Substitutions in a minibinder for Fimbriae Z protein

The target is the response regulatory domain of Escherichia coli Fimbriae Z protein.

Target sequence: SVIIMDTHPIIRMSIEVLLQKNSELQIVLKTDDYRITIDYLRTRPVDLIIMDIDLPGTDGFTFLKRIKQIQSTVKVLFLSSKSECFYAGRAIQAGANGFVSKCNDQNDIFHAVQMIL

Starting binder sequence: PSLRAQKRIIDRSAKRFQRRIKKLKKQGLTKREITEEVYDDARNTMLYFLFNRGVAAGYIFILARRVQRAIQ

The predicted pose of the binder on its target:
Amino acid sequence: SVIIMDTHPIIRMSIEVLLQKNSELQIVLKTDDYRITIDYLRTRPVDLIIMDIDLPGTDGFTFLKRIKQIQSTVKVLFLSSKSECFYAGRAIQAGANGFVSKCNDQNDIFHAVQMIL
Amino acid sequence: PSLRAQKRIIDRSAKRFQRRIKKLKKQGLTKREITEEVYDDARNTMLYFLFNRGVAAGYIFILARRVQRAIQ
Repeated sequence: SVIIMDTHPIIRMSIEVLLQKNSELQIVLKTDDYRITIDYLRTRPVDLIIMDIDLPGTDGFTFLKRIKQIQSTVKVLFLSSKSECFYAGRAIQAGANGFVSKCNDQNDIFHAVQMIL
Repeated sequence: PSLRAQKRIIDRSAKRFQRRIKKLKKQGLTKREITEEVYDDARNTMLYFLFNRGVAAGYIFILARRVQRAIQ
């Protein structure tokens, strides 16, 4: 099961499009609201959260720590419009399982998801 | 298609969306209204590039980012 968190509707839609390549991936929640995601995590297991690192209302690294405190087994893939080489190391050190830059021509979110799972 | 061809395809499409969004802004549409106007076109374009033209996921994200930025 997969949760998609991004505030921008076109970005969120693009992730859905890309995940259609794998019918085994079930998107169970699409939201930009941290509270909805937290409530979901408290009651249901989730395999992967794909989330924008720049979510409004909190920084993505702080939210990552919160997610892992609730379900330590959940995998987290950050998406960012920022440089991958600058933020990827920080994301992994904070506990993320992957990082994909939206700006890198060679990034493949589908491949990144497969490597994490 | 080659990496260069994929970049050209995405750039041309992004410019088409940017022009359309600019016109909608001049008509006074809000960000929400513009999103609603272009949503299906953007989704169908991304599906076509991904499944029919074999464009890599990274380039699909670039297109999505450019469309979203134009709306903002």

All structures and binding effects here are computed estimates that would need to be confirmed by experiment.

If we make A64S in the starting binder, do we lose affinity?

Result: No, predicted affinity is kept. The binder's A64, in helix 3, only grazes target I10, I11 and S14. Serine is nearly as small and adds a hydrogen bond to target S14, but with no evident benefit. The starting design remains the running best.

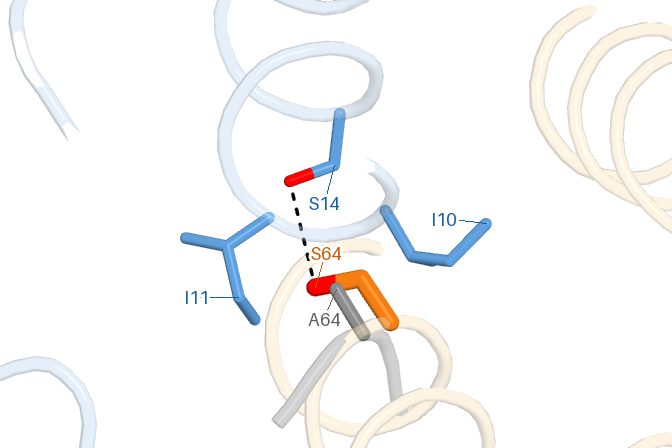
A64S beside target I10, I11 and S14, with the old side chain gray, the new one orange and target residues blue. The close-ups each come from a single predicted structure, whose polar contacts are dashed; a bond that most other predictions lack is treated as absent in the text.

Where does L50K+A64H belong: stronger binder, weaker binder or no change?

Result: A far weaker predicted binder. In helix 2, the binder's L50 lies against target V17, L18 and K21. The mutant cannot be placed reliably, so its contacts are unknown. Lysine may suit that largely nonpolar patch poorly, and histidine may crowd position 64, but this pair cannot separate the effects.

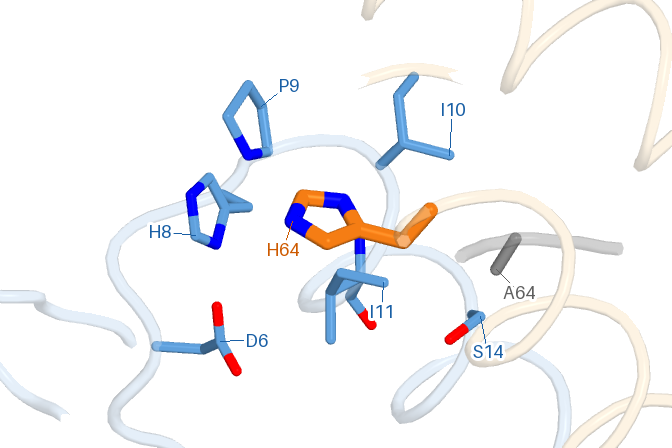
A64H laid onto the earlier design's pose, near target H8, I10, I11 and S14.

Does I71V leave the binder holding the target better or worse than the running best?

Result: Neither; modelled binding is about equal. The binder's I71 just brushes target I10, and the shorter valine makes no lasting contact, so that touch probably contributes little.

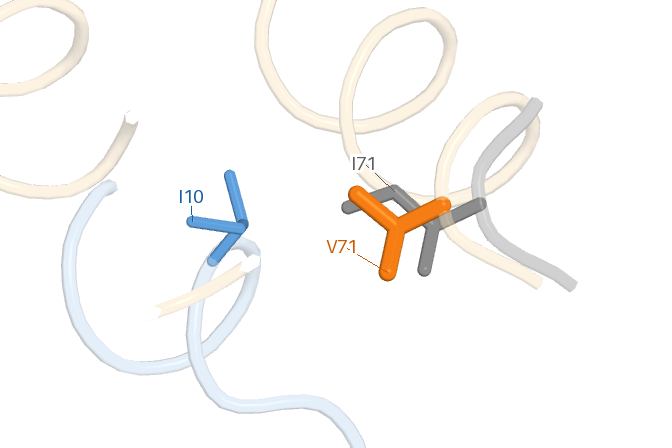
I71V beside target I10.

How does A42M+R43W look for binding?

Result: Unremarkable, with predicted binding unchanged. Methionine rests on target M13, which alanine scarcely reaches, while tryptophan keeps arginine's contact with M13 and extends to target E16 and V17. Binder M46 also gains target V17, and binder A64 gains target I10. The contacts do not explain why this extra packing brings nothing.

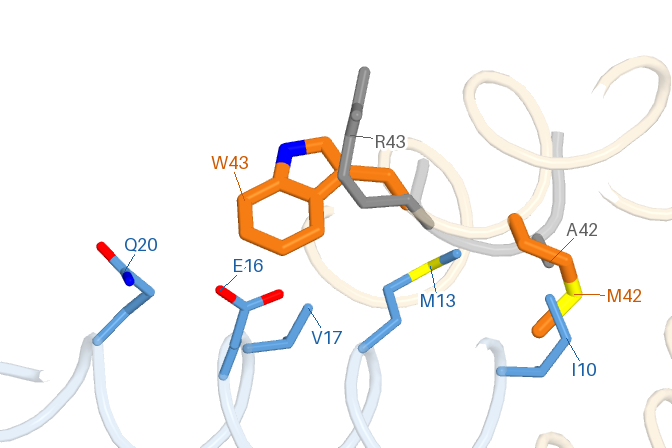
A42M+R43W with target I10, M13, E16, V17 and Q20.

Is it correct to say that the R43H+Y59F mutant outperforms the running best?

Result: No; computed performance is on par. Histidine sits against target M13 as arginine does. Phenylalanine meets target D105, whereas the original tyrosine has no consistent partner, but a nonpolar ring probably gains little from a carboxylate.

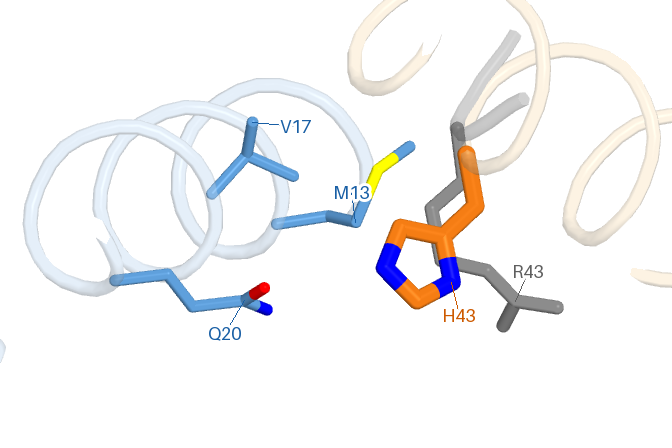
R43H with target M13, V17 and Q20.

Does making Q72N cost us affinity?

Result: No, affinity is expected to hold. The binder's terminal Q72 forms a hydrogen bond with target H8, which the shorter asparagine hardly reaches. Meanwhile, binder R65 gains contact with target C103. Either the bond is worth little or the new contact offsets its loss.

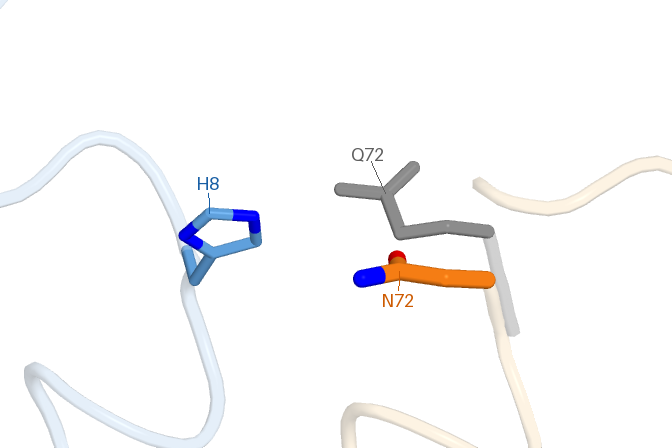
Q72N beside target H8.

Is L47P+F61A a stronger binder, a weaker binder or no different?

Result: A much weaker binder, by prediction. Binder L47 and F61 cover target V17 and L18 respectively, and the mutant has no dependable bound structure. Proline could disrupt helix 2, and alanine removes a large nonpolar side chain from helix 3. Either or both could account for the loss.

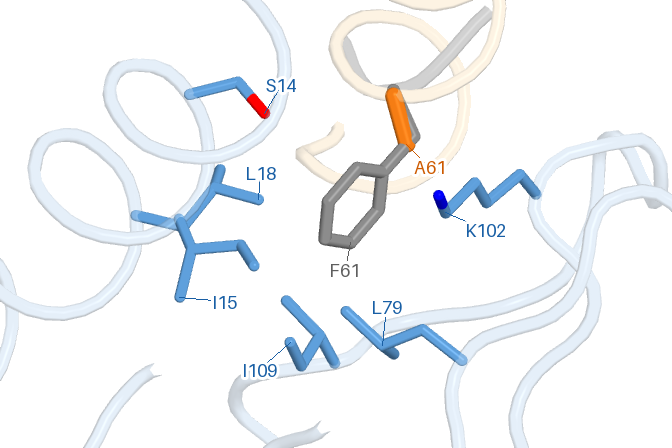
F61A laid onto the earlier design's pose, near target I15, L18, L79 and K102.

Does A57F+Y59R bind better or worse than the running best?

Result: Neither; predicted binding looks about equal. The binder's A57 skims target L18 and D108, while phenylalanine presses against both and adds target K21 and F110. Arginine gives binder position 59 a salt bridge to target D105. These plausible contacts leave the lack of improvement unexplained, and the starting design is still the running best.

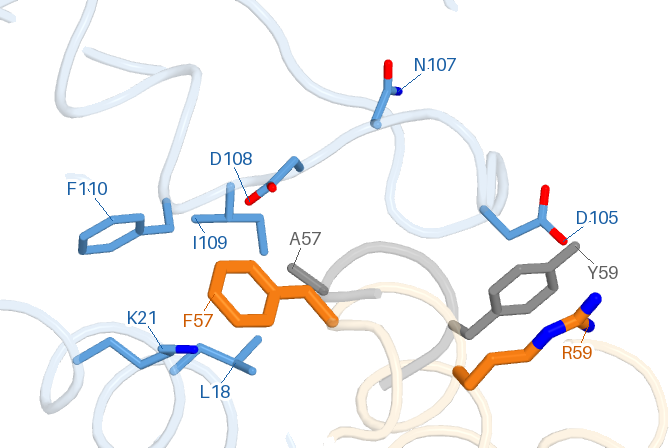
A57F+Y59R with target L18, K21, D105, D108 and F110.

What is the binding outlook for F61M+R65M?

Result: Promising: predicted binding improves. In helix 3, binder position 61 trades contact with target L18 for target K102. At position 65, arginine only grazes target I11, whereas methionine packs against both I11 and K102. Flexible nonpolar chains may fit this surface better, and removing a positive charge near a lysine may help, though neither substitution is tested alone. Both are carried into the new running best.

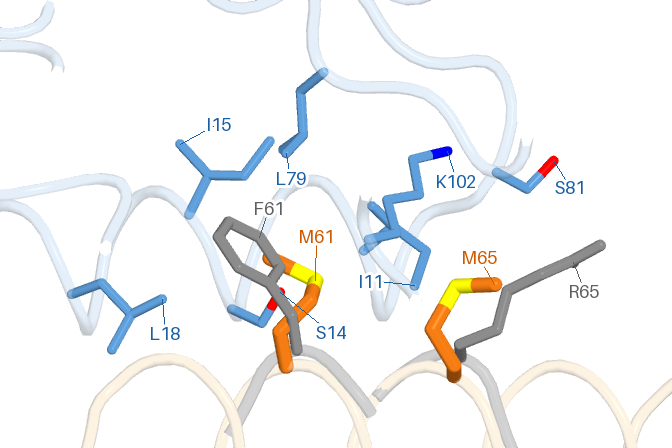
F61M+R65M with target I11, L18, L79, S81 and K102.

Is it true that adding R69F improves on the running best?

Result: No; the mutant is predicted to underperform. The binder's R69 lightly touches target C103, and phenylalanine finds no stable partner. So small a contact hardly explains the loss, although an exposed nonpolar ring may be less suitable here than a charged side chain.

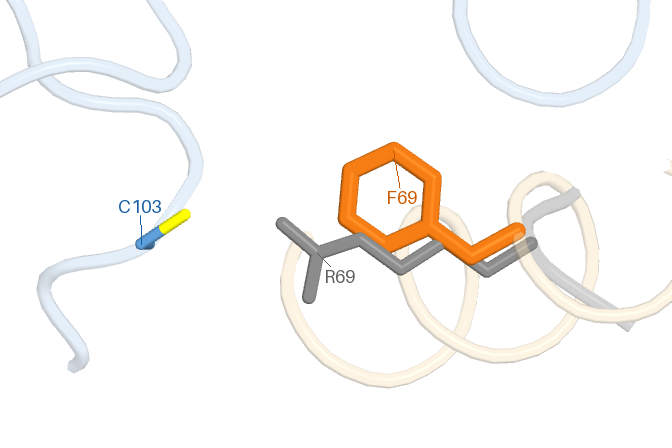
R69F beside target C103.

If we make A64K+I71L, do we lose affinity?

Result: Yes, predicted affinity falls sharply. Binder A64 sits close to target I10, I11 and S14, and binder I71 brushes I10. No trustworthy complex emerges for the mutant. A long, charged lysine in alanine's space seems a likelier cause than the conservative change at 71, but the two are not separated.

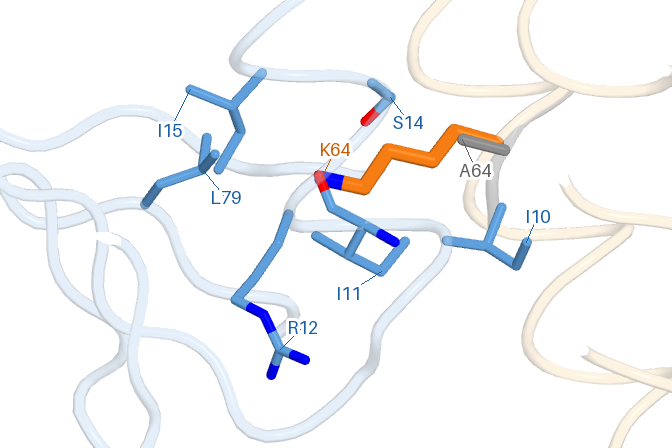
A64K laid onto the earlier design's pose, near target I10, I11, S14 and I15.

Which bin does A42L fall into: stronger binder, weaker binder or no change?

Result: A stronger predicted binder. Alanine scarcely reaches target M13 from helix 2, while leucine settles against both I10 and M13. Elsewhere, binder T35 moves from target P9 to I10, and binder M46 and M61 gain target V17 and L18 respectively. Target I10 loses its contact with binder V67 and its backbone hydrogen bond with binder Q68. Filling the space between two nonpolar side chains appears to outweigh those losses; the earlier methionine at 42 engaged only M13. A42L joins the running best.

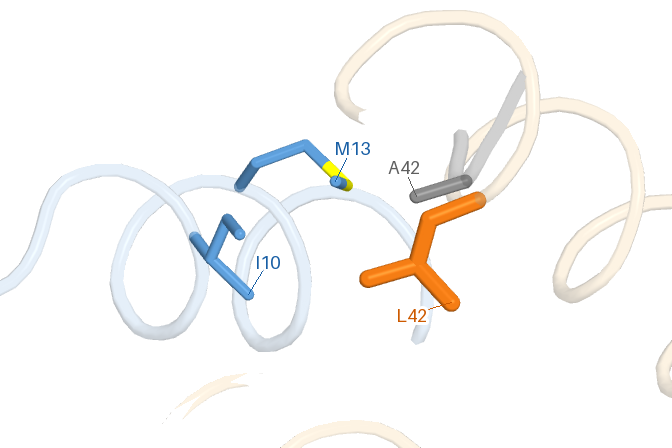
A42L with target I10 and M13.

Does R43K+L50F leave binding better or worse than in the running best?

Result: Neither; computed binding is much the same. Lysine preserves arginine's contact with target M13. Phenylalanine keeps leucine's contacts with target L18 and K21 but gives up V17, and binder M61 loses target L18. Position 50 apparently has room for a ring.

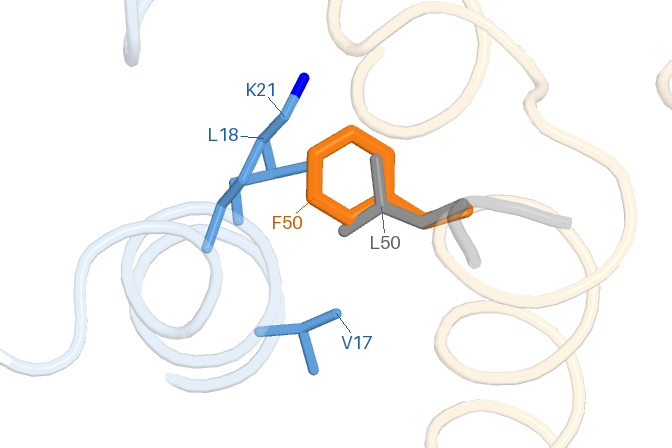
L50F with target V17, L18 and K21.

How does A64H on its own look for binding?

Result: Very poor; predicted binding deteriorates severely. The light contacts of binder A64 with target I10, I11 and S14 give way to a complex that cannot be modelled with confidence. Here histidine alone is enough to do the damage. Since serine is tolerated and the lysine mutant also fares badly, the likely explanation is a gap that admits only small side chains.

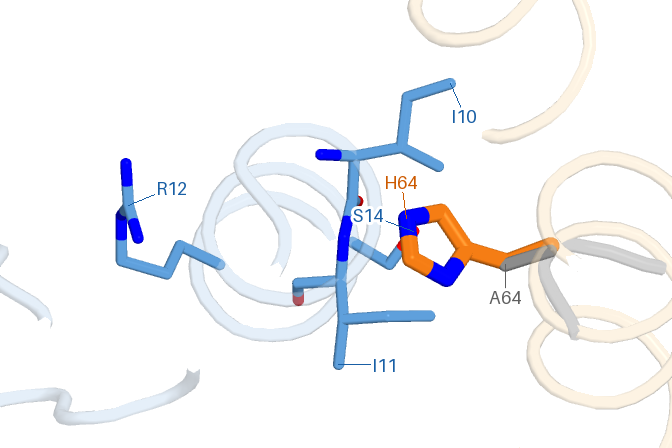
A64H laid onto the earlier design's pose, near target I10, I11, R12 and S14.

Can we say that R43K+I62V outperforms the running best?

Result: No; the two are on par in the predictions. Lysine again meets target M13, and valine retains isoleucine's contacts with target C103 and D105. Binder M46 loses target M13 and binder A57 loses target D108, with no apparent net cost.

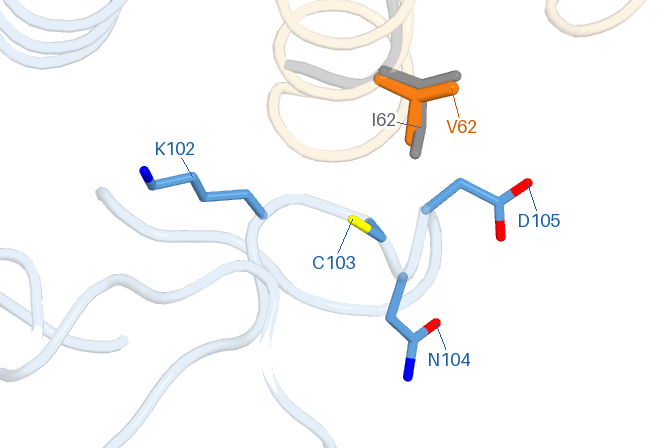
I62V with target K102, C103, N104 and D105.

Do we give up affinity by making M61K?

Result: Yes, modelled affinity drops steeply. The binder's M61 lies against target L18 and K102. Lysine keeps only K102 of these and forms hydrogen bonds to the target backbone at S101, N104 and N107. However, binder A57 loses target L18 and D108, and the backbone hydrogen bond between binder G58 and target N107 disappears. The new bonds probably cannot repay the cost of burying a charge and disturbing its neighbours.

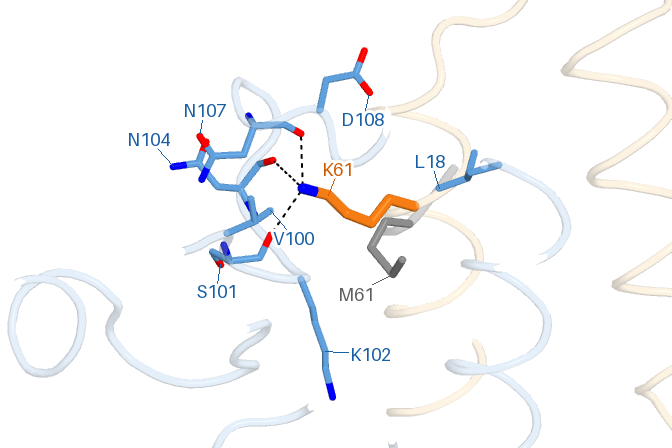
M61K with target L18, S101, K102, N104 and N107.

Should L50Y+Y59R be sorted as stronger binder, weaker binder or no change?

Result: Stronger binder, as modelled. Tyrosine keeps leucine's contacts with target L18 and K21, drops V17, and adds a hydrogen bond to the L18 backbone. At binder position 59, tyrosine by now rests against target D105; arginine keeps that contact and adds a salt bridge. Binder M61 loses target L18. The hydroxyl that phenylalanine lacks at 50 may matter, as may the charge pair, although Y59R brought no gain alongside A57F. Neither substitution can take sole credit, and both enter the running best.

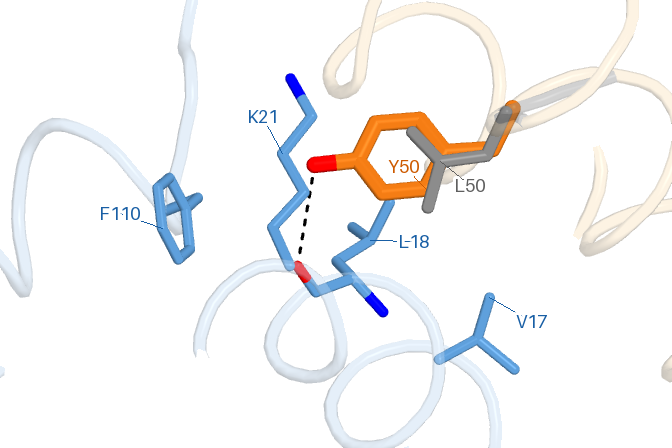
L50Y with target V17, L18, K21 and F110.

Is binding better or worse than in the running best after G58H+R59K?

Result: Worse, according to the prediction. Histidine contacts target N104 and D105 but loses glycine's backbone hydrogen bond to target N107. Lysine, despite its positive charge, does not maintain the salt bridge to target D105. Binder I62 also loses D105, and target I11 passes from binder M65 to M61. Bulk at 58 may displace this end of helix 3, though the lysine could also be responsible.

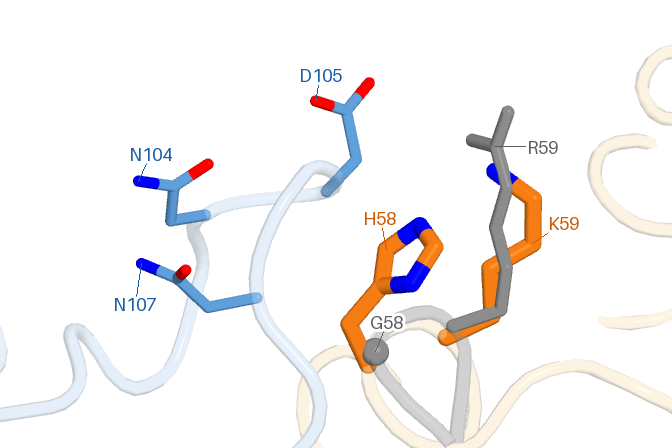
G58H+R59K with target N104, D105 and N107.

How does binding look with M46A+L47R?

Result: Unremarkable, with no change expected. Binder M46 spans target M13, S14 and V17, whereas alanine merely grazes V17. Arginine keeps leucine's contact with V17 and adds a hydrogen bond to target Q20. Target I10 gains binder V67 and Q68 but loses T35. Gains and losses may cancel, and the running best stands.

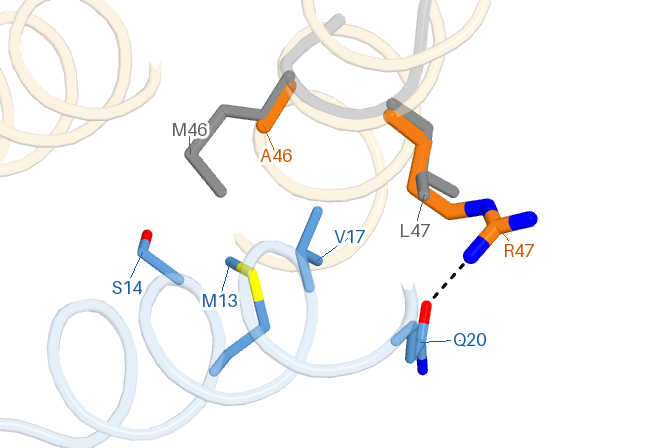
M46A+L47R with target M13, S14, V17 and Q20.

The best design overall carries A42L+L50Y+Y59R+F61M+R65M. It is predicted to bind far better than the starting design, and its interface is modelled with confidence.

Final binder sequence: PSLRAQKRIIDRSAKRFQRRIKKLKKQGLTKREITEEVYDDLRNTMLYFYFNRGVAAGRIMILAMRVQRAIQ

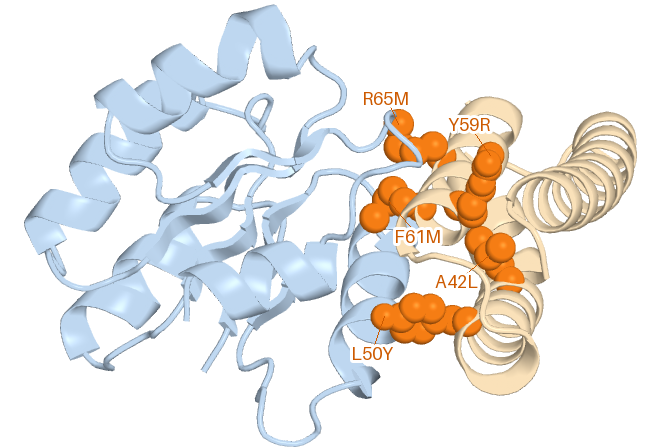
The whole final complex, with the target pale blue, the binder pale orange and side chains that differ from the start as orange spheres.

The predictions favor a binder that covers the target's nonpolar helical face, formed by I10, I11, M13, V17 and L18, while also holding the target loop from K102 to D108. On binder helix 2, that means leucine at 42 to bridge target I10 and M13. On helix 3, it means flexible nonpolar side chains at 61 and 65, where a pair of methionines meets target I11 and K102. Tyrosine at binder position 50 and arginine at 59 are favored together, supplying a hydrogen bond to the target L18 backbone and a salt bridge to target D105. Binder position 64 should stay small, and glycine is the safer choice at 58, where the backbone bonds to target N107.

Binder position 43 accepts varied side chains, and 62, 71 and 72 tolerate conservative changes. The predictions argue against bulk at 64, lysine at 61 and phenylalanine at 69, and, less certainly because they appear only together, against proline at 47 and alanine at 61. Extra contacts alone do not ensure better predicted binding, and a residue that hardly touches the target may still have no room to grow.